# Redesigning a minibinder for an AsnC family regulator

The target is an archaeal AsnC family transcriptional regulator, or possibly one domain of it.

Target sequence: MAKISAFLLIQTEVGSERNVYGRLSQIEEVDFLYELFGEWDIIAKVDVESVEALDGFISDNVRTINGVKLTSTVIISR

Starting minibinder: SNGKVTLTIRRSFKIKDENGEEVIGEMEITLEIPESKFTEKKRLKIIAAAKKIMDKFGEKVLKGELSDKDKKELAKSLKELAKLAQ

A model of the two together, with the target as the first chain:
């Protein structure tokens, strides 16, 4: 089964950093998560089944988290 | 269109799969740059920075072999790349 990995660069609203980090850490597709030092940005590595699944995952599971402003740079592995 | 330019940087790698067979892996970095800040000089800077990230981490990302140290370094590098794109 094909597996896609992507890195999401997530920008948060001021003061929402802990909420967004906490919510992301509970998501099964999130392989690892780093809060970037001294900043409100988060990087998440996510593993999903396809590019289509990646788009759905972001819209349904990431952008729905209260406080996400999302500015992304994405690496898509093949 | 929305006042942003999309820049995509691609790189191919020869890697071995789980069975020891040579395959071609591809890595993409996609960035959005404000149109008002998009210059050829900035574009070339971003491409160079993205290629350095791919050179250093690309094979490990494609093979799923990032150490904890690699993960931290990659995260810092991607943040710096995103800042160049702002």
């Amino acid at each position: 089964m094909a597996k896609i990995s992507a890195f999401l660069l997530i920008q948060t609203e001021v003061g929402s950093e802990r909420n967004v980090y906490g919510r992301l850490s509970q998501i099964e597709e999130v392989d690892f998560l780093y809060e970037l030092f001294g900043e409100w940005d988060i990087i998440a590595k996510v593993d999903v089944e396809s590019v289509e699944a990646l788009d759905g995952f972001i819209s349904d599971n990431v952008r729905t988290i209260n406080g996400v402003k999302l500015t992304s740079t994405v690496i898509i592995s093949r | 269109s929305n006042g942003k330019v999309t820049l995509t940087i691609r790189r191919s790698f020869k890697i071995k799969d789980e069975n020891g067979e040579e395959v071609i892996g591809e890595m993409e970095i996609t960035l959005e740059i404000p149109e008002s800040k998009f210059t050829e000089k900035k574009r070339l800077k971003i491409i160079a920075a993205a290629k350095k990230i791919m050179d250093k981490f690309g094979e490990k990302v494609l093979k799923g072999e990032l150490s904890d140290k690699d993960k931290k370094e990659l995260a810092k590098s991607l943040k710096e790349l995103a800042k160049l794109a702002q």

Every structure and binding outcome here is a prediction, with no measurements behind it.

1. With E26D and L31D, computed binding goes down. The binder's Glu26, on its second strand, forms a salt bridge with the target's Arg78, while Leu31 has no steady target contact. Shortening one side chain and charging the other leaves no reliable pose, and either replacement could be responsible.

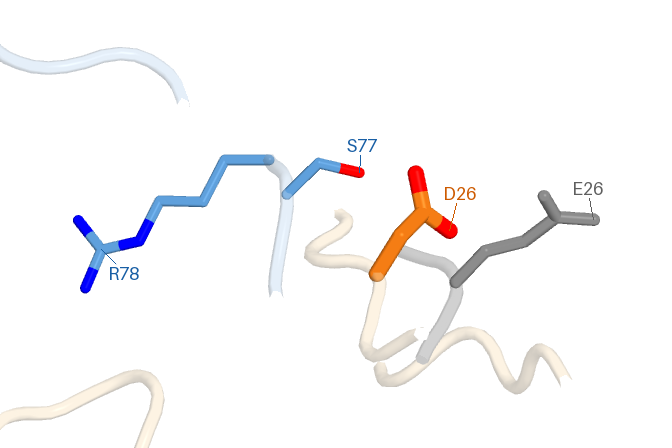
E26D beside target Ser77 and Arg78, with the old side chain in gray, the new one in orange and target residues in blue. These views use one predicted model apiece and draw its polar contacts as dashes; a bond that most other predictions lack is treated as absent in the text.

2. I29K and L31F give a design predicted to bind more weakly. In the parent, Ile29 only grazes target Val74 and Ile75, and Leu31 makes no lasting contact. The new design cannot be placed with confidence, perhaps because a charge and a bulky ring disturb how this strand packs.

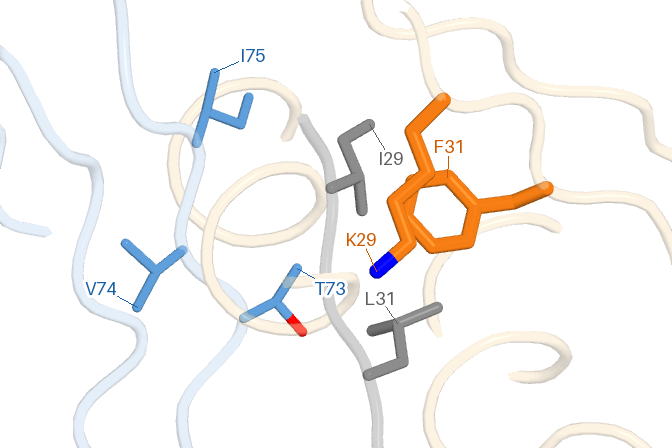
I29K and L31F, laid onto the parent's pose, near target Thr73, Val74 and Ile75.

3. T30N improves the modelled interface greatly, and this design becomes the parent. Thr30, also on the second strand, only brushes target Thr73 and Val74, whereas Asn30 forms a backbone hydrogen bond with Val74. The binder's Glu28 also gains backbone pairing and packing with target Ile76. Since these hydrogen bonds join main chains, asparagine probably helps indirectly, by letting the two strands line up.

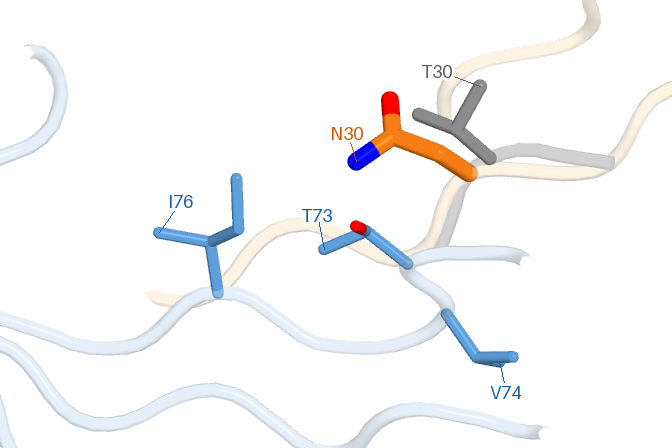
T30N with target Thr73, Val74 and Ile76.

4. The pair V61L and G64E is strongly disfavored by the calculation. On the binder's first helix, Leu61 keeps valine's contact with target Phe7 and adds Ile76, while Glu64 in the following loop finds no steady partner. Meanwhile, Glu26 and Glu28 lose their backbone bonds to target Arg78 and Ile76, which may outweigh the added packing.

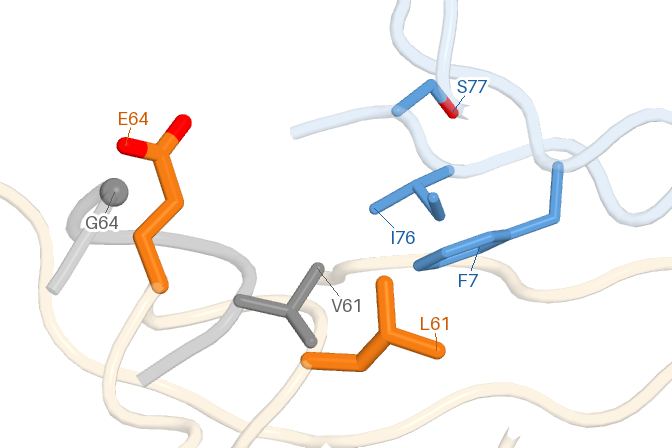
V61L and G64E with target Phe7, Ile76 and Ser77.

5. A75I sends computed binding sharply down. Ala75, on the binder's second helix, rests against target Tyr34, and with isoleucine there is no dependable pose. The larger, branched side chain may not fit the parent's arrangement.

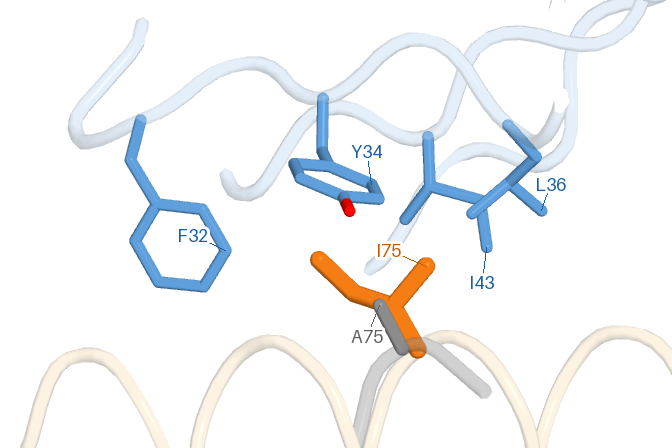
A75I among target Phe32, Tyr34, Leu36 and Ile43.

6. Combining V61L with A75I is predicted to boost binding, and both are carried forward. Leu61 touches target Phe7 and Ile76, and Ile75 reaches target Ile43 as well as Tyr34. The binder shifts, so that Glu26, Glu28 and Asn30 pair with target Ser77, Ile75 and Thr73, one residue along from before, while its Lys4 meets target Lys69 and Leu70. Given the result for A75I alone, Leu61 seems to allow a pose that accommodates the isoleucine.

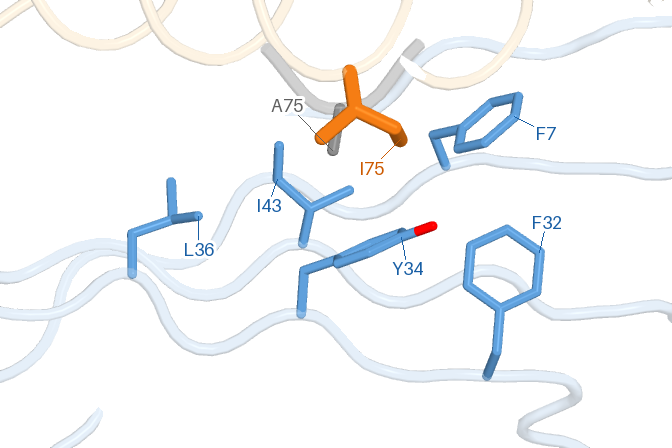
A75I with target Phe7, Phe32, Tyr34, Leu36 and Ile43.

7. After G25D and E26S, the modelled interface deteriorates markedly. Asp25 gains a salt bridge to target Arg78, but the binder's Glu18 loses its own. In the shifted pose, Ser26 lacks the backbone bond that Glu26 makes with target Ser77. The design appears to trade one charge pair for another while giving up strand pairing.

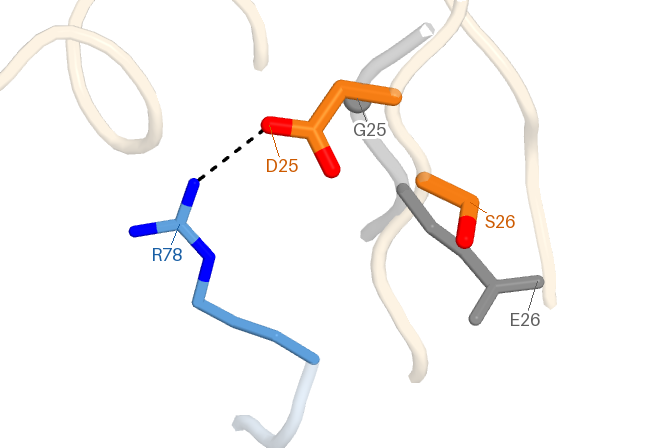
G25D and E26S near target Arg78, with the parent laid onto the new pose.

8. E32K together with L62D is predicted to diminish binding severely, leaving no trustworthy pose. The parent's Glu32 forms a salt bridge with target Arg63 and hydrogen bonds with Thr71 and Ser72, while its Leu62 lies against target Ile76. Lysine would face a like charge, and aspartate would put a charge against a hydrophobic side chain, so both are plausible causes.

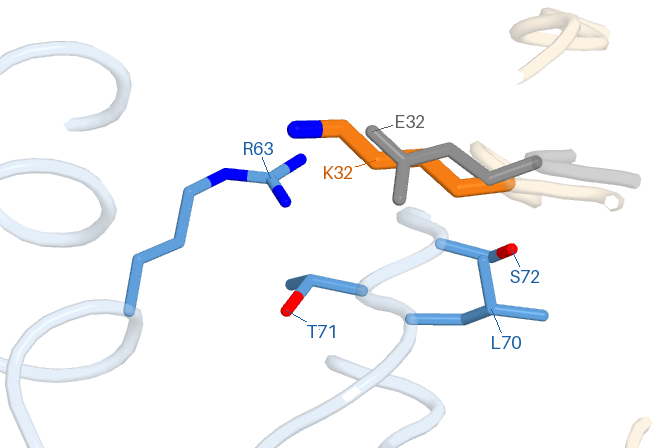
E32K, laid onto the parent's pose, with target Arg63, Leu70, Thr71 and Ser72.

9. A design carrying I15A and N30T is predicted to bind far more weakly. On the binder's first strand, Ala15 loses isoleucine's packing against target Arg78. Thr30 keeps the backbone pairing with target Thr73 but lacks asparagine's additional hydrogen bond to it. Either loss could matter, and new packing elsewhere apparently does not compensate.

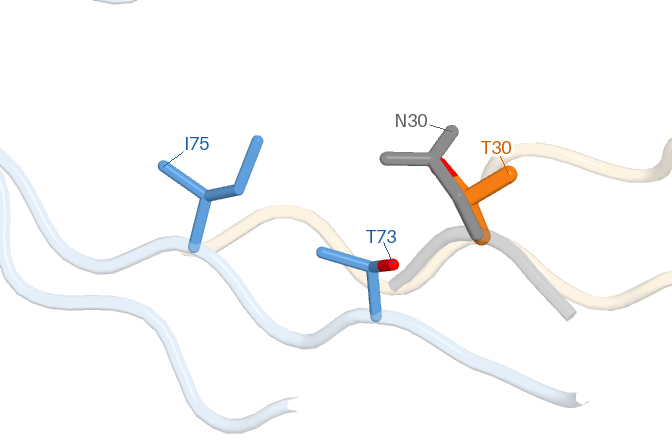
N30T beside target Thr73 and Ile75.

10. With K63A and A82M, computed binding goes up, giving a new parent. Ala82 on the second helix touches only target Leu9, whereas Met82 also reaches Ile10, Asp41 and Ile43. Ala63 just skims target Arg78, where lysine has no steady contact. Methionine's long, flexible chain filling a largely hydrophobic patch is the likelier explanation, though the replacements are not tested separately.

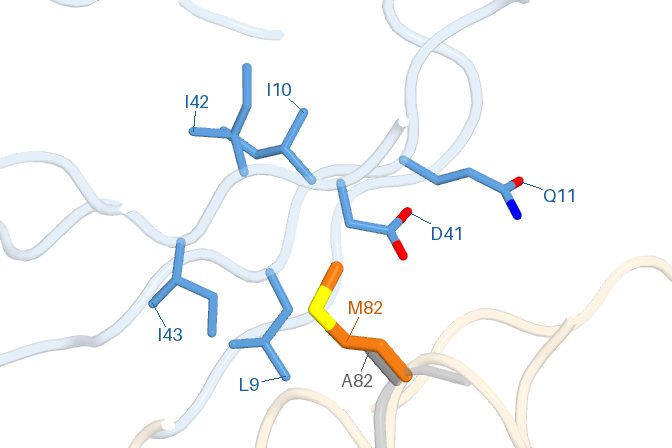
A82M with target Leu9, Ile10, Gln11, Asp41, Ile42 and Ile43.

11. E28F and L31K are heavily disfavored by the calculation. The parent's Glu28 pairs with the backbone of target Ile75 and packs against it, while Leu31 lightly touches target Leu9 and Ser72. No convincing pose emerges to show the cause, although lysine may be a poor substitute for a leucine that could support the binder's fold.

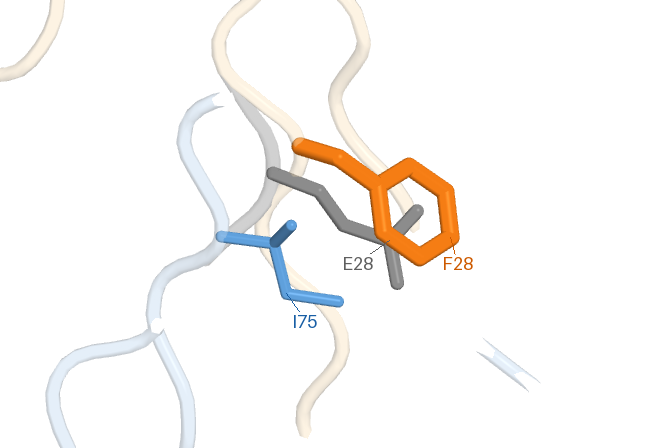
E28F next to target Ile75.

12. E32Y and K79A improve the modelled interface, and both are kept. Tyr32 gives up the salt bridge to target Arg63 and only brushes Ser72 and Thr73. Ala79 gives up lysine's packing on target Leu36 and its salt bridge to Glu39. These local losses do not explain the gain. However, the binder shifts and restores the backbone bonds from Glu26 and Glu28 to target Arg78 and Ile76, an alignment that may be worth more.

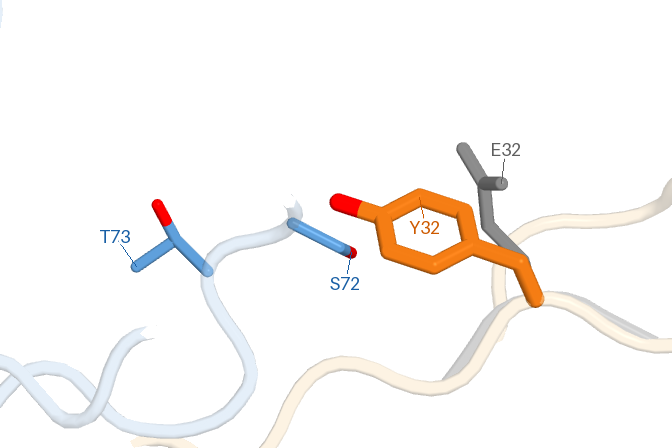
E32Y near target Ser72 and Thr73, with the parent laid onto the new pose.

13. A48K leaves computed binding about the same, so the parent stays. Neither alanine nor lysine at this first-helix position makes a steady contact with the target, as expected for a site outside the interface.

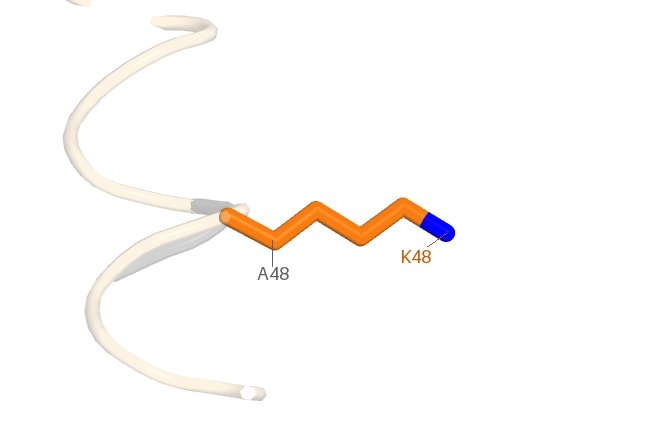
A48K, with no target residue close enough to draw.

14. Y32E and G64E are predicted to diminish binding. Glu32 recovers its salt bridge with target Arg63, and Glu64 makes another with target Arg78. But the pose shifts again, breaking the backbone bonds to target Arg78 and Ile76. The extra charge pairs seem not to make up for that rearrangement.

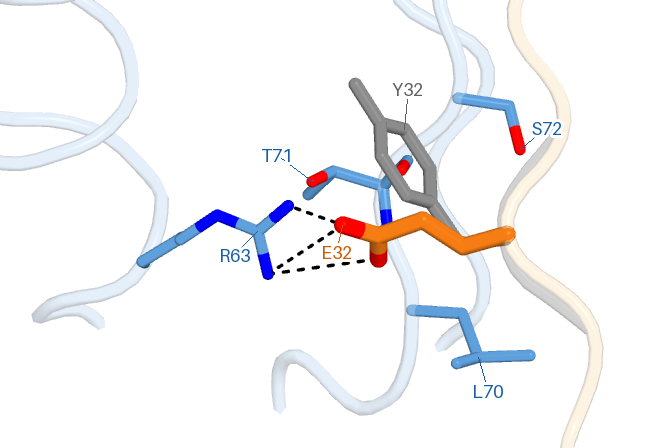
Y32E with target Arg63, Leu70, Thr71 and Ser72, the parent laid onto the new pose.

15. With K71L and M82Y, the modelled interface deteriorates. On the second helix, Leu71 keeps lysine's contact with target Phe32 but exchanges Tyr34 for Phe7. Tyr82 sits against target Thr71 instead of Leu9, and the strand pairing slips by one residue. The rigid ring may fit poorly where methionine can bend, though K71L could also contribute.

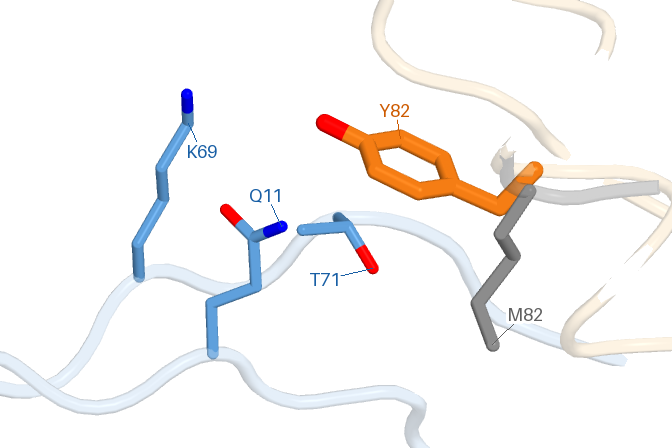
M82Y near target Gln11, Lys69 and Thr71, with the parent laid onto the new pose.

16. G64E on its own makes computed binding go down steeply. Glu64 gains a salt bridge with target Arg78, while the binder's Glu28 stops packing against target Ile76. These contacts hardly account for so large a drop. The loop may need a backbone shape that glycine adopts more easily, which would fit all the designs containing G64E.

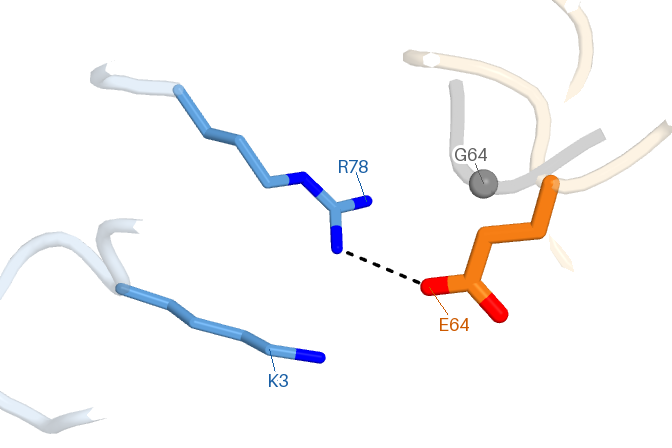
G64E with target Lys3 and Arg78.

17. D68E and L78M yield a design predicted to bind much more weakly. Position 68 only grazes target Tyr34 with either acid. Further along the second helix, Met78 contacts target Phe7 in place of leucine's partner, Ile75. The binder's Glu28 and Asn30 now pair with target Ser77 and Ile75, suggesting that altered helix packing can pull the strand out of alignment.

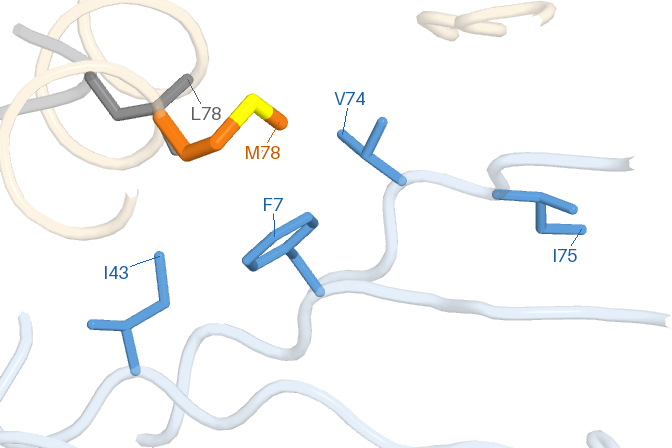
L78M among target Phe7, Ile43, Val74 and Ile75.

18. The combination of E26R and L62K is strongly disfavored by the calculation. Arg26 pairs with the backbone of target Ser77 instead of Arg78, and Lys62 loses leucine's packing against both. Placing positive charges near the target's Arg78 may be what drives the binder into a different pose.

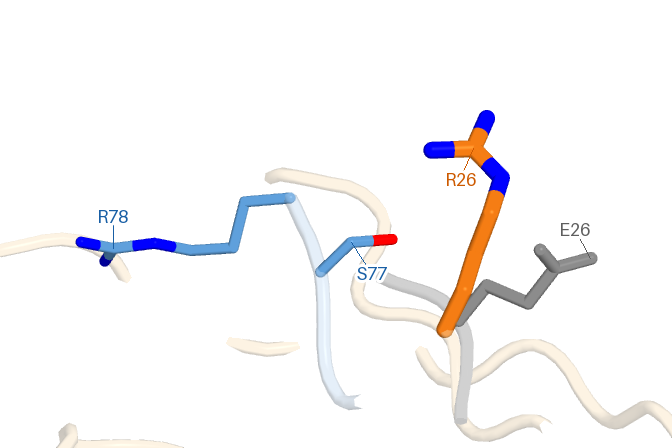
E26R beside target Ser77 and Arg78, with the parent laid onto the new pose.

19. Following I29V and M82R, computed binding falls a long way, and the binder has no reliable placement. The parent's Ile29 lightly touches target Val74 and Ile75, and its Met82 rests on target Leu9. Arginine would bring a charge to that hydrophobic contact, while the smaller valine might loosen the strand's packing.

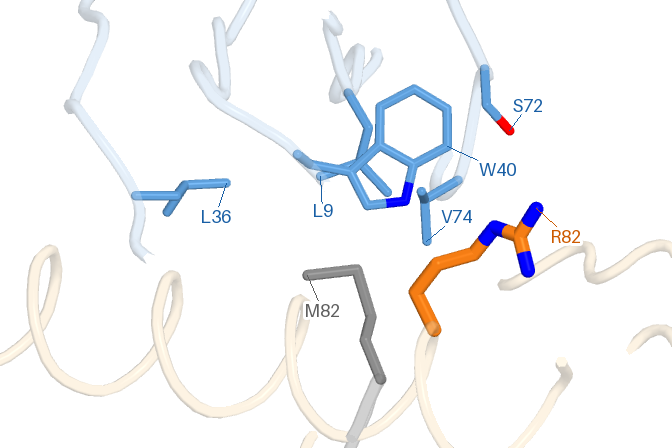
M82R with target Leu9, Leu36, Trp40, Ser72 and Val74.

The best design overall is design 12, which carries T30N, E32Y, V61L, K63A, A75I, K79A and A82M. It is predicted to bind far more tightly than the starting minibinder, and its interface is modelled with confidence.

Final sequence: SNGKVTLTIRRSFKIKDENGEEVIGEMEINLYIPESKFTEKKRLKIIAAAKKIMDKFGEKLLAGELSDKDKKELIKSLAELMKLAQ

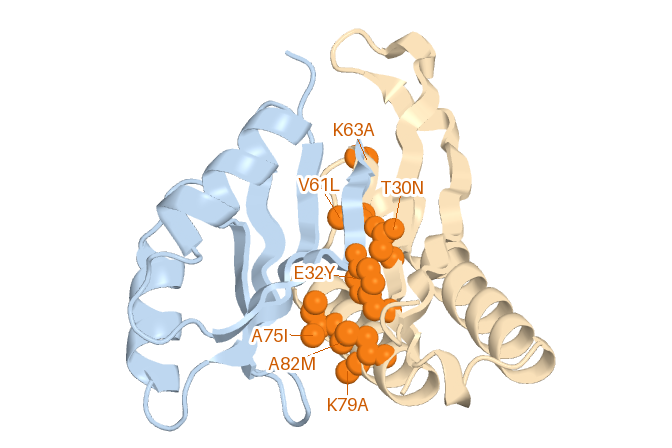
The final complex, with the target in pale blue, the binder in pale orange and side chains that differ from the start as orange spheres.

The predictions favor a binder that lays a strand alongside the target's last strand. Binder Glu26, Glu28 and Asn30 pair through their backbones with target Arg78, Ile76 and Val74, and Met27 packs against target Ile75. Asparagine is preferred over threonine at position 30, the only gain achieved by a single replacement.

They also favor hydrophobic side chains on the helices that cover the target's sheet. Binder Leu61 and Ile75 work as a pair, joining Leu74 around target Phe7, with Ile75 also reaching target Tyr34 and Ile43. Leu62 lies against target Ser77 and Arg78, Leu78 against target Ile75, and the flexible Met82 against target Leu9. The long side chains of binder Lys71 and Lys72 cover target Tyr34, with Lys71 also on Phe32, and Gln86 hydrogen bonds to target Glu39.

The calculations argue against glutamate in place of the binder's Gly64. Designs that put charges at binder positions 29, 31, 62 or 82, or replace Glu26 or Glu28, are also disfavored, although those replacements always come with another. Added salt bridges are no guarantee of better predicted binding on this target, where strand pairing and well-fitted hydrophobic packing appear to count for more.